The target is a YdhG-like domain-containing protein from Pseudomonadota, and the sequence used here may be just one domain of it. The binder is a 126-residue nanobody.

Target sequence: MQDEIIERLKILVLSVEPNAGFVEKYGGVIVESIAGQPKSQFCGVFAYTSHVSLEFTHGAQLDDPDEILEGRGKRRRHIKLVGLSDIVEKRCEDFLSQAYRLTGFKTVSSDQLLKPG

Starting nanobody: QVQLVESGGGSVQAGGSLRLSCAASGNTSSVSTYGWFRQAPGKEREGVAALFLLISLSYYADSVKGRFTVSLDNAKNTVYLQMNSLKPEDTALYYCAAKTEFRLYGVLNYKEYDYWGQGTQVTVSA

Here is the predicted structure of the unmutated complex.
Amino acid sequence: MQDEIIERLKILVLSVEPNAGFVEKYGGVIVESIAGQPKSQFCGVFAYTSHVSLEFTHGAQLDDPDEILEGRGKRRRHIKLVGLSDIVEKRCEDFLSQAYRLTGFKTVSSDQLLKPG
Amino acid sequence: QVQLVESGGGSVQAGGSLRLSCAASGNTSSVSTYGWFRQAPGKEREGVAALFLLISLSYYADSVKGRFTVSLDNAKNTVYLQMNSLKPEDTALYYCAAKTEFRLYGVLNYKEYDYWGQGTQVTVSA
């Protein structure tokens, strides 16, 4: 189940940016809007014991009127997915599109690079 | 230009099963999503199921989840709706629909779809 969620999220990322870079780390993938540039990362997809986490580097800046995004940090937010239907119900395409659009205005510093946990 | 033709409707007792078919023709390579909708007399058309082709993901209304299954036979360009454990509340005119824009939001909203079939009647008796 978790592998299926990760695979569909990767395809969804490519629908938003066909030239996105994927870096395999931490049992998942880090997504770079400019392949080969760690400071261009804008989201990541990580497997945990009971769920998949879709994480957004600048998640606090995403428009989230229904309060779907989780997290209490200054910048990062995430979506927990336990099944394939969560990809639709938690509007992963919308948040991925928003997060990608932000990359036109932001990069991350090296201390902001994604890692799980 | 996508043309959709539904078939397989009919009458069945509660608890029974039916399989609806939707034959797609024309520019089917442009389709991103197929949907199944239904309309009971005096009610607005409501989304039942959808199949996102790009990500191979099926999505269902809560009222049919676990009872209905949407699928596609690519070789025949035919979309199916397998309906099991049918209830009298499932009685409606069922429509196949298609859209070209890939968008997950609003997938069960009939206003998001570009192409429609003529509908096939499903009647479930108590």

Numbering runs sequentially along each chain, without an antibody scheme. Nothing here was measured: every structure and outcome is a computed prediction.

The site is largely helical and brings together two stretches of the target. One supplies Arg8, Ile11, Leu12 and Ser15; the other supplies Leu84, Ser85, Ile87, Val88, Glu89 and Glu93. The result is an aliphatic patch with charged residues alongside. The starting nanobody covers it with CDR2 and CDR3, while its framework Lys65 forms a salt bridge with the target's Glu89.

## Step 1: S58G

S58G removes the side chain of Ser58, a CDR2 residue with no steady contact with the target. Predicted affinity rises, and this variant becomes the current lead.

Gly58 makes no steady contact either, but things shift elsewhere: the binder's Leu104 gains packing against the target's Val88, and its Leu57 loses Ile87. Glycine's backbone freedom may let the loop settle more comfortably, though the contacts alone don't explain the gain.

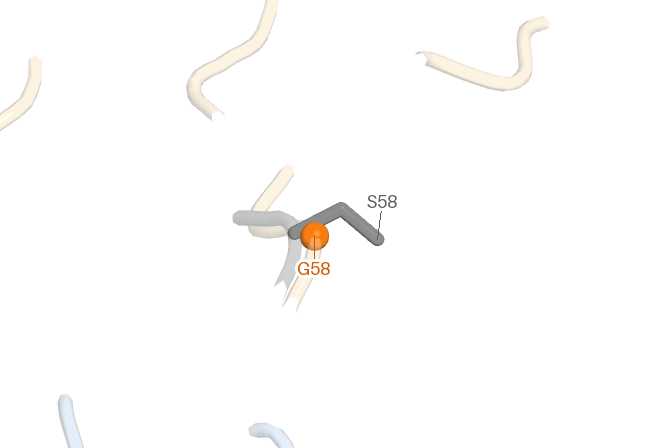
The S58G site, with the old side chain in gray and the new residue in orange; target residues are blue in the close-ups, but none is near enough to appear here. Each close-up shows one of several predicted models, with close polar atoms joined by dashes; the text counts only contacts that most of the models share.

## Step 2: F102Y

In CDR3, Phe102 rests against the target's Leu12, and F102Y adds a hydroxyl to its ring. The variant scores far below the current lead.

The model can no longer place the binder with confidence, so there are no new contacts to read. One possibility is that the hydroxyl loses water near the leucine without finding a hydrogen-bond partner.

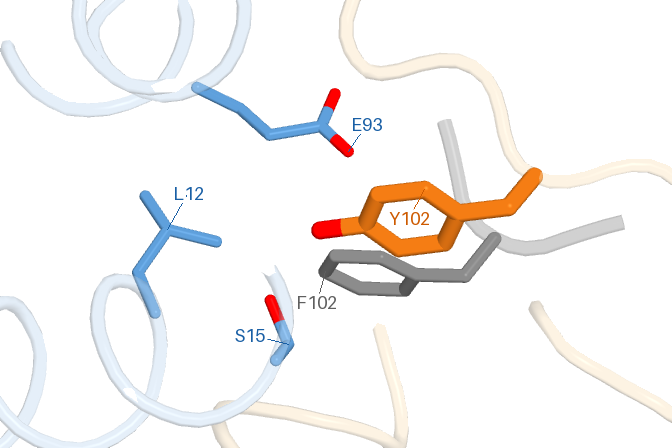
F102Y beside the target's Leu12, Ser15 and Glu93.

## Step 3: F102I/Y105H

F102I/Y105H replaces two CDR3 aromatics: Phe102, on the target's Leu12, and Tyr105, which lies against its Arg91. The pair is strongly disfavored by the calculation.

No reliable binding mode emerges. Isoleucine lacks phenylalanine's reach and flat face, and histidine offers an arginine a smaller, more polar ring. Either change could be responsible.

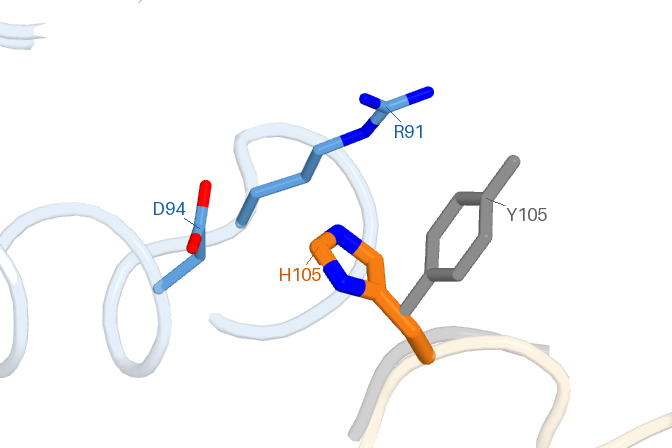
Y105H laid onto the earlier design's pose, near the target's Arg91 and Asp94.

## Step 4: Y59I

Tyr59 in CDR2 lies across the target's Ser85, Val88 and Glu89, and hydrogen-bonds to that glutamate. Y59I substitutes a branched aliphatic side chain, and predicted affinity falls sharply.

The docking becomes uncertain. Isoleucine probably cannot span the same stretch of helix, and its side chain has no polar group to offer Glu89.

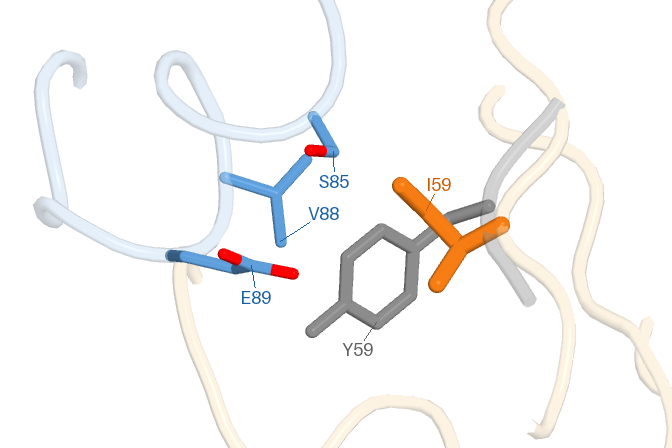
Y59I with the target's Ser85, Val88 and Glu89.

## Step 5: F52Y

F52Y puts a hydroxyl on Phe52, the CDR2 residue that packs against the target's Val88. This design is far inferior by the score.

The prediction settles on no dependable pose. I would infer that the space beside Val88 takes poorly to extra length, to polarity, or to both.

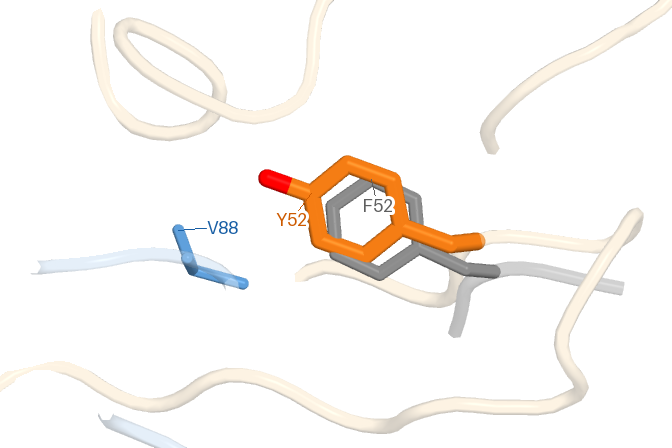
F52Y next to the target's Val88.

## Step 6: F52I

F52I trades the same ring on the target's Val88 for a smaller aliphatic group. It scores above the current lead and takes its place, carrying S58G along.

Ile52 only grazes Val88, and the binder's Leu104 loses its packing on the target's Ile87 and Val88, so added contact does not account for the improvement. Read alongside the tyrosine result, it suggests a cramped spot that suits a compact, nonpolar residue.

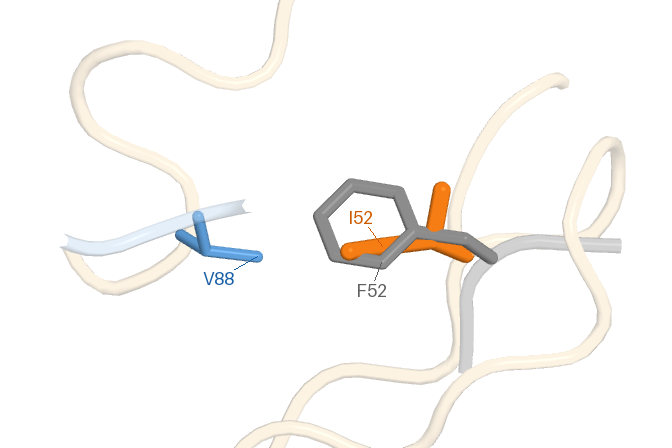
F52I and the target's Val88.

## Step 7: S56A

Ser56 in CDR2 hydrogen-bonds to the target's Arg8 through its backbone. With S56A, which removes the hydroxyl, predicted affinity is essentially unchanged, and the current lead keeps its serine.

Ala56 makes the same bond. A main-chain interaction needs no particular side chain, so the hydroxyl appears dispensable.

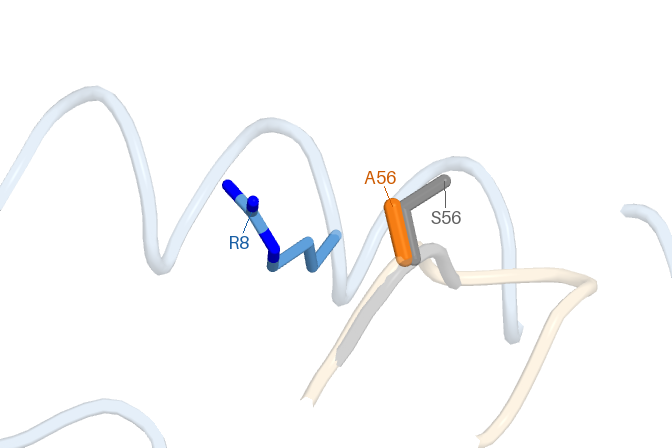
S56A beside the target's Arg8.

## Step 8: I55V/L104W

I55V/L104W shrinks one side chain and enlarges another. Ile55 in CDR2 packs on the target's Arg8, Ile11 and Leu12 and makes a backbone hydrogen bond to Arg8; Leu104 in CDR3 contacts Leu12 and Glu93. Predicted affinity is much lower.

The complex is too uncertain to interpret. Valine could leave a gap, or tryptophan could crowd the interface, but the two effects cannot be separated here.

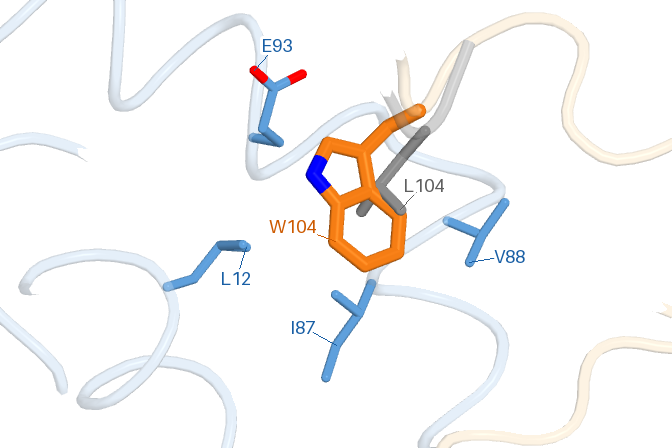
L104W laid onto the earlier design's pose, among the target's Leu12, Ile87, Val88 and Glu93.

## Step 9: L57R

Leu57 in CDR2 meets the target's Leu84, and L57R puts a long, positively charged side chain there. The calculation strongly disfavors it.

No trustworthy pose is found. Losing the leucine pairing is a likely cost, and the new charge may also sit badly near the target's Arg8.

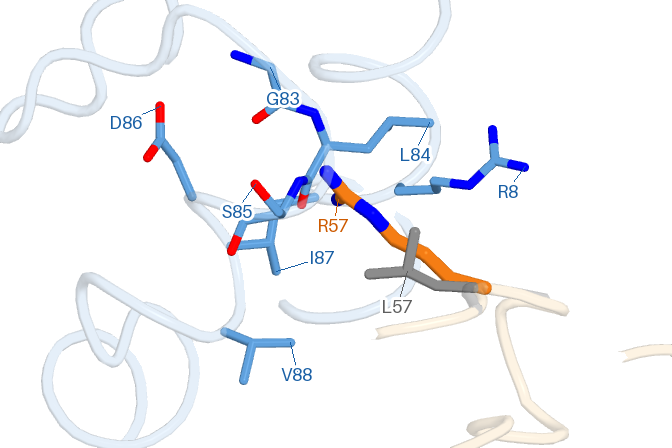
L57R laid onto the earlier design's pose, with the target's Arg8 and its stretch from Gly83 to Val88.

## Step 10: I55Y/F102Y

I55Y/F102Y introduces two tyrosines, replacing Ile55 against the target's Arg8, Ile11 and Leu12, and Phe102 against Leu12. The result scores well below the current lead.

Again the binder's placement is unresolved. F102Y did comparable harm alone in step 2 and could explain this by itself, so we learn little about tyrosine at position 55.

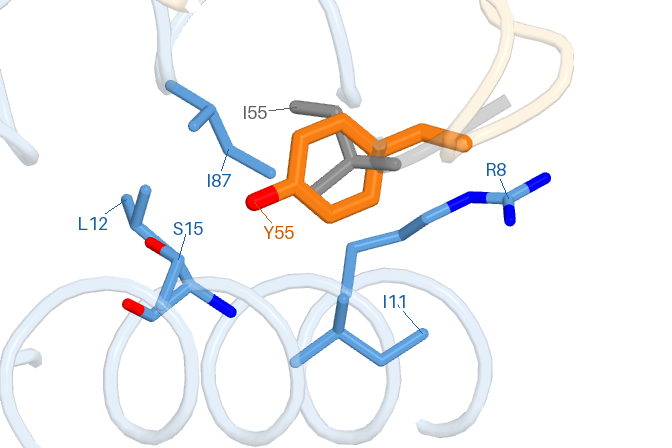
I55Y amid the target's Arg8, Ile11, Leu12, Ser15 and Ile87.

## Step 11: Y59W

Y59W swaps the tyrosine covering the target's Ser85, Val88 and Glu89 for a larger aromatic. Predicted affinity falls steeply.

The model loses confidence in the pose. Since both isoleucine and tryptophan fare badly, neither hydrophobicity nor aromaticity seems sufficient; tyrosine's particular shape, perhaps with its hydroxyl, probably matters.

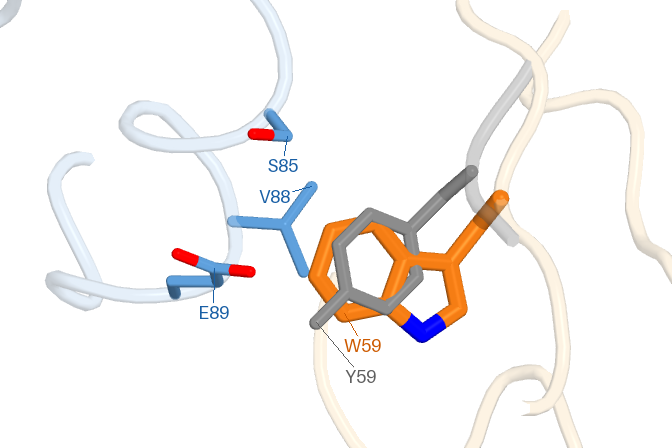
Y59W against the target's Ser85, Val88 and Glu89.

## Step 12: Y59F/V107N

Y59F/V107N takes the hydroxyl off Tyr59, which packs on the target's Ser85, Val88 and Glu89, and puts an amide in place of CDR3's Val107, which just brushes Val88. By the score, the combination is greatly inferior.

It yields no convincing pose. It is tempting to blame the missing hydroxyl, but asparagine also brings polarity near Val88 and could disturb CDR3. Neither edit is tested alone.

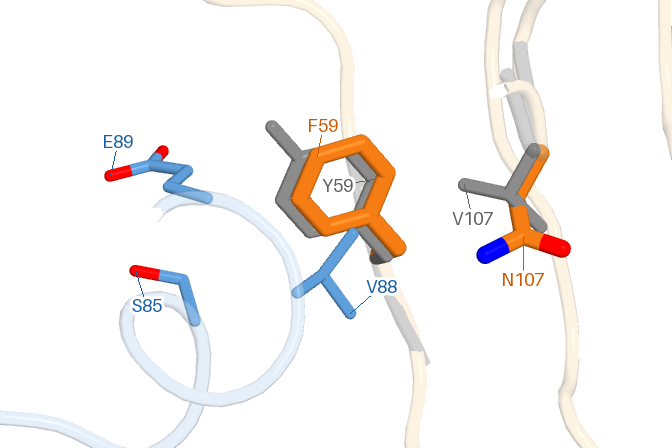
Y59F/V107N laid onto the earlier design's pose, with the target's Ser85, Val88 and Glu89.

## Step 13: L54S

Leu54 in CDR2 packs against the target's Ile11, and L54S makes it small and polar. Predicted affinity is far lower.

This time there is a pose to inspect. Ser54 makes only glancing contact with Ile11 and Ser15, while the binder's Phe102 picks up Ser15. The likely cost is the lost hydrophobic cover over Ile11, which that new contact does not offset.

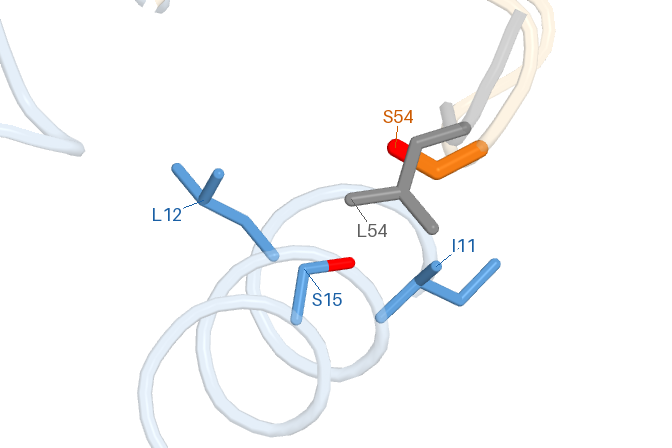
L54S near the target's Ile11, Leu12 and Ser15.

## Step 14: I55L/S56D

I55L/S56D changes both CDR2 residues whose backbones hydrogen-bond to the target's Arg8; Ile55 also packs on Arg8, Ile11 and Leu12. The pair is favored by the calculation and joins S58G and F52I in the current lead.

Both backbone bonds survive. Leu55 keeps Ile11 and Leu12 but no longer packs on Arg8, and the binder's Leu104 gains a backbone hydrogen bond to the target's Glu93. Leucine may fit the patch more easily, and Asp56 may complement Arg8's charge, although no salt bridge appears. The credit belongs to the pair.

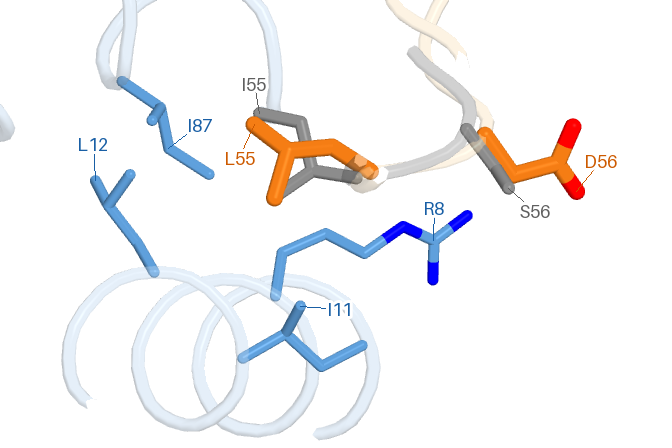
I55L/S56D with the target's Arg8, Ile11, Leu12 and Ile87.

## Step 15: T100E

T100E places a negative charge at Thr100, a CDR3 position without steady target contact. It scores about level with the current lead and is not kept.

Glu100 likewise stays clear of the target, which probably explains the indifference. The binder's Phe102 gains contact with the target's Ser15, to no evident benefit.

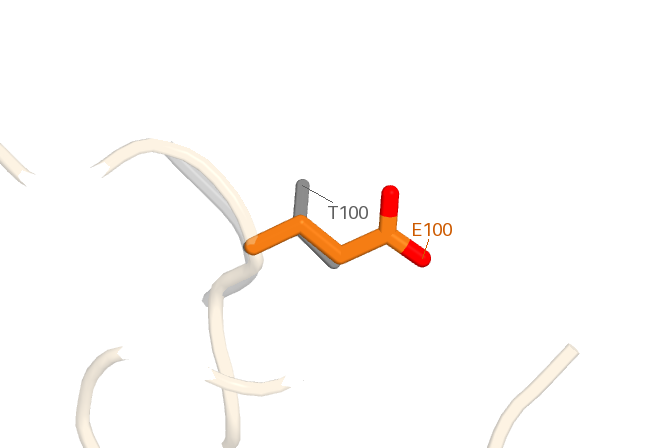
The T100E site, with no target residue close enough to be drawn.

## What the target wants

The best design comes from step 14 and carries F52I/I55L/S56D/S58G, all in CDR2. Its predicted affinity is much higher than the starting nanobody's, and its interface is modelled with confidence.

Final nanobody: QVQLVESGGGSVQAGGSLRLSCAASGNTSSVSTYGWFRQAPGKEREGVAALILLLDLGYYADSVKGRFTVSLDNAKNTVYLQMNSLKPEDTALYYCAAKTEFRLYGVLNYKEYDYWGQGTQVTVSA

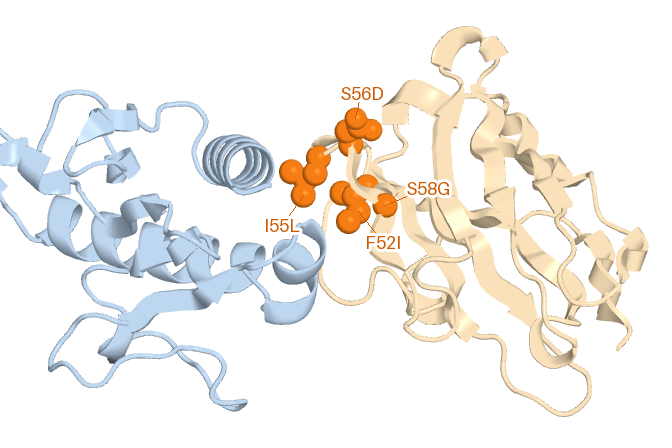
The whole final complex, with the target in pale blue, the binder in pale orange and the side chains that differ from the start as orange spheres.

The predictions favor close-fitting nonpolar side chains over the target's aliphatic patch: Leu54 on Ile11, Leu55 on Ile11 and Leu12, Leu57 on Leu84, and Phe102 and Leu104 on Leu12. They also favor keeping the binder's Tyr59 across Ser85, Val88 and Glu89. Single edits support the choices at 54, 57, 59 and 102, whereas 55 and 104 are changed only in pairs.

The modelled polar anchors are backbone hydrogen bonds from binder positions 55 and 56 to Arg8 and from 104 to Glu93, plus the salt bridge from Lys65 to Glu89. The binder's Asp62 remains near that same glutamate, an untested like-charge pairing. Position 56 accepts serine, alanine or, alongside Leu55, aspartate. Where contact is light or absent, the calculation prefers a compact hydrophobe at 52 and glycine at 58.

The predictions argue against added hydroxyls at 52 and 102, a small polar residue at 54, arginine at 57, and isoleucine or tryptophan in place of Tyr59.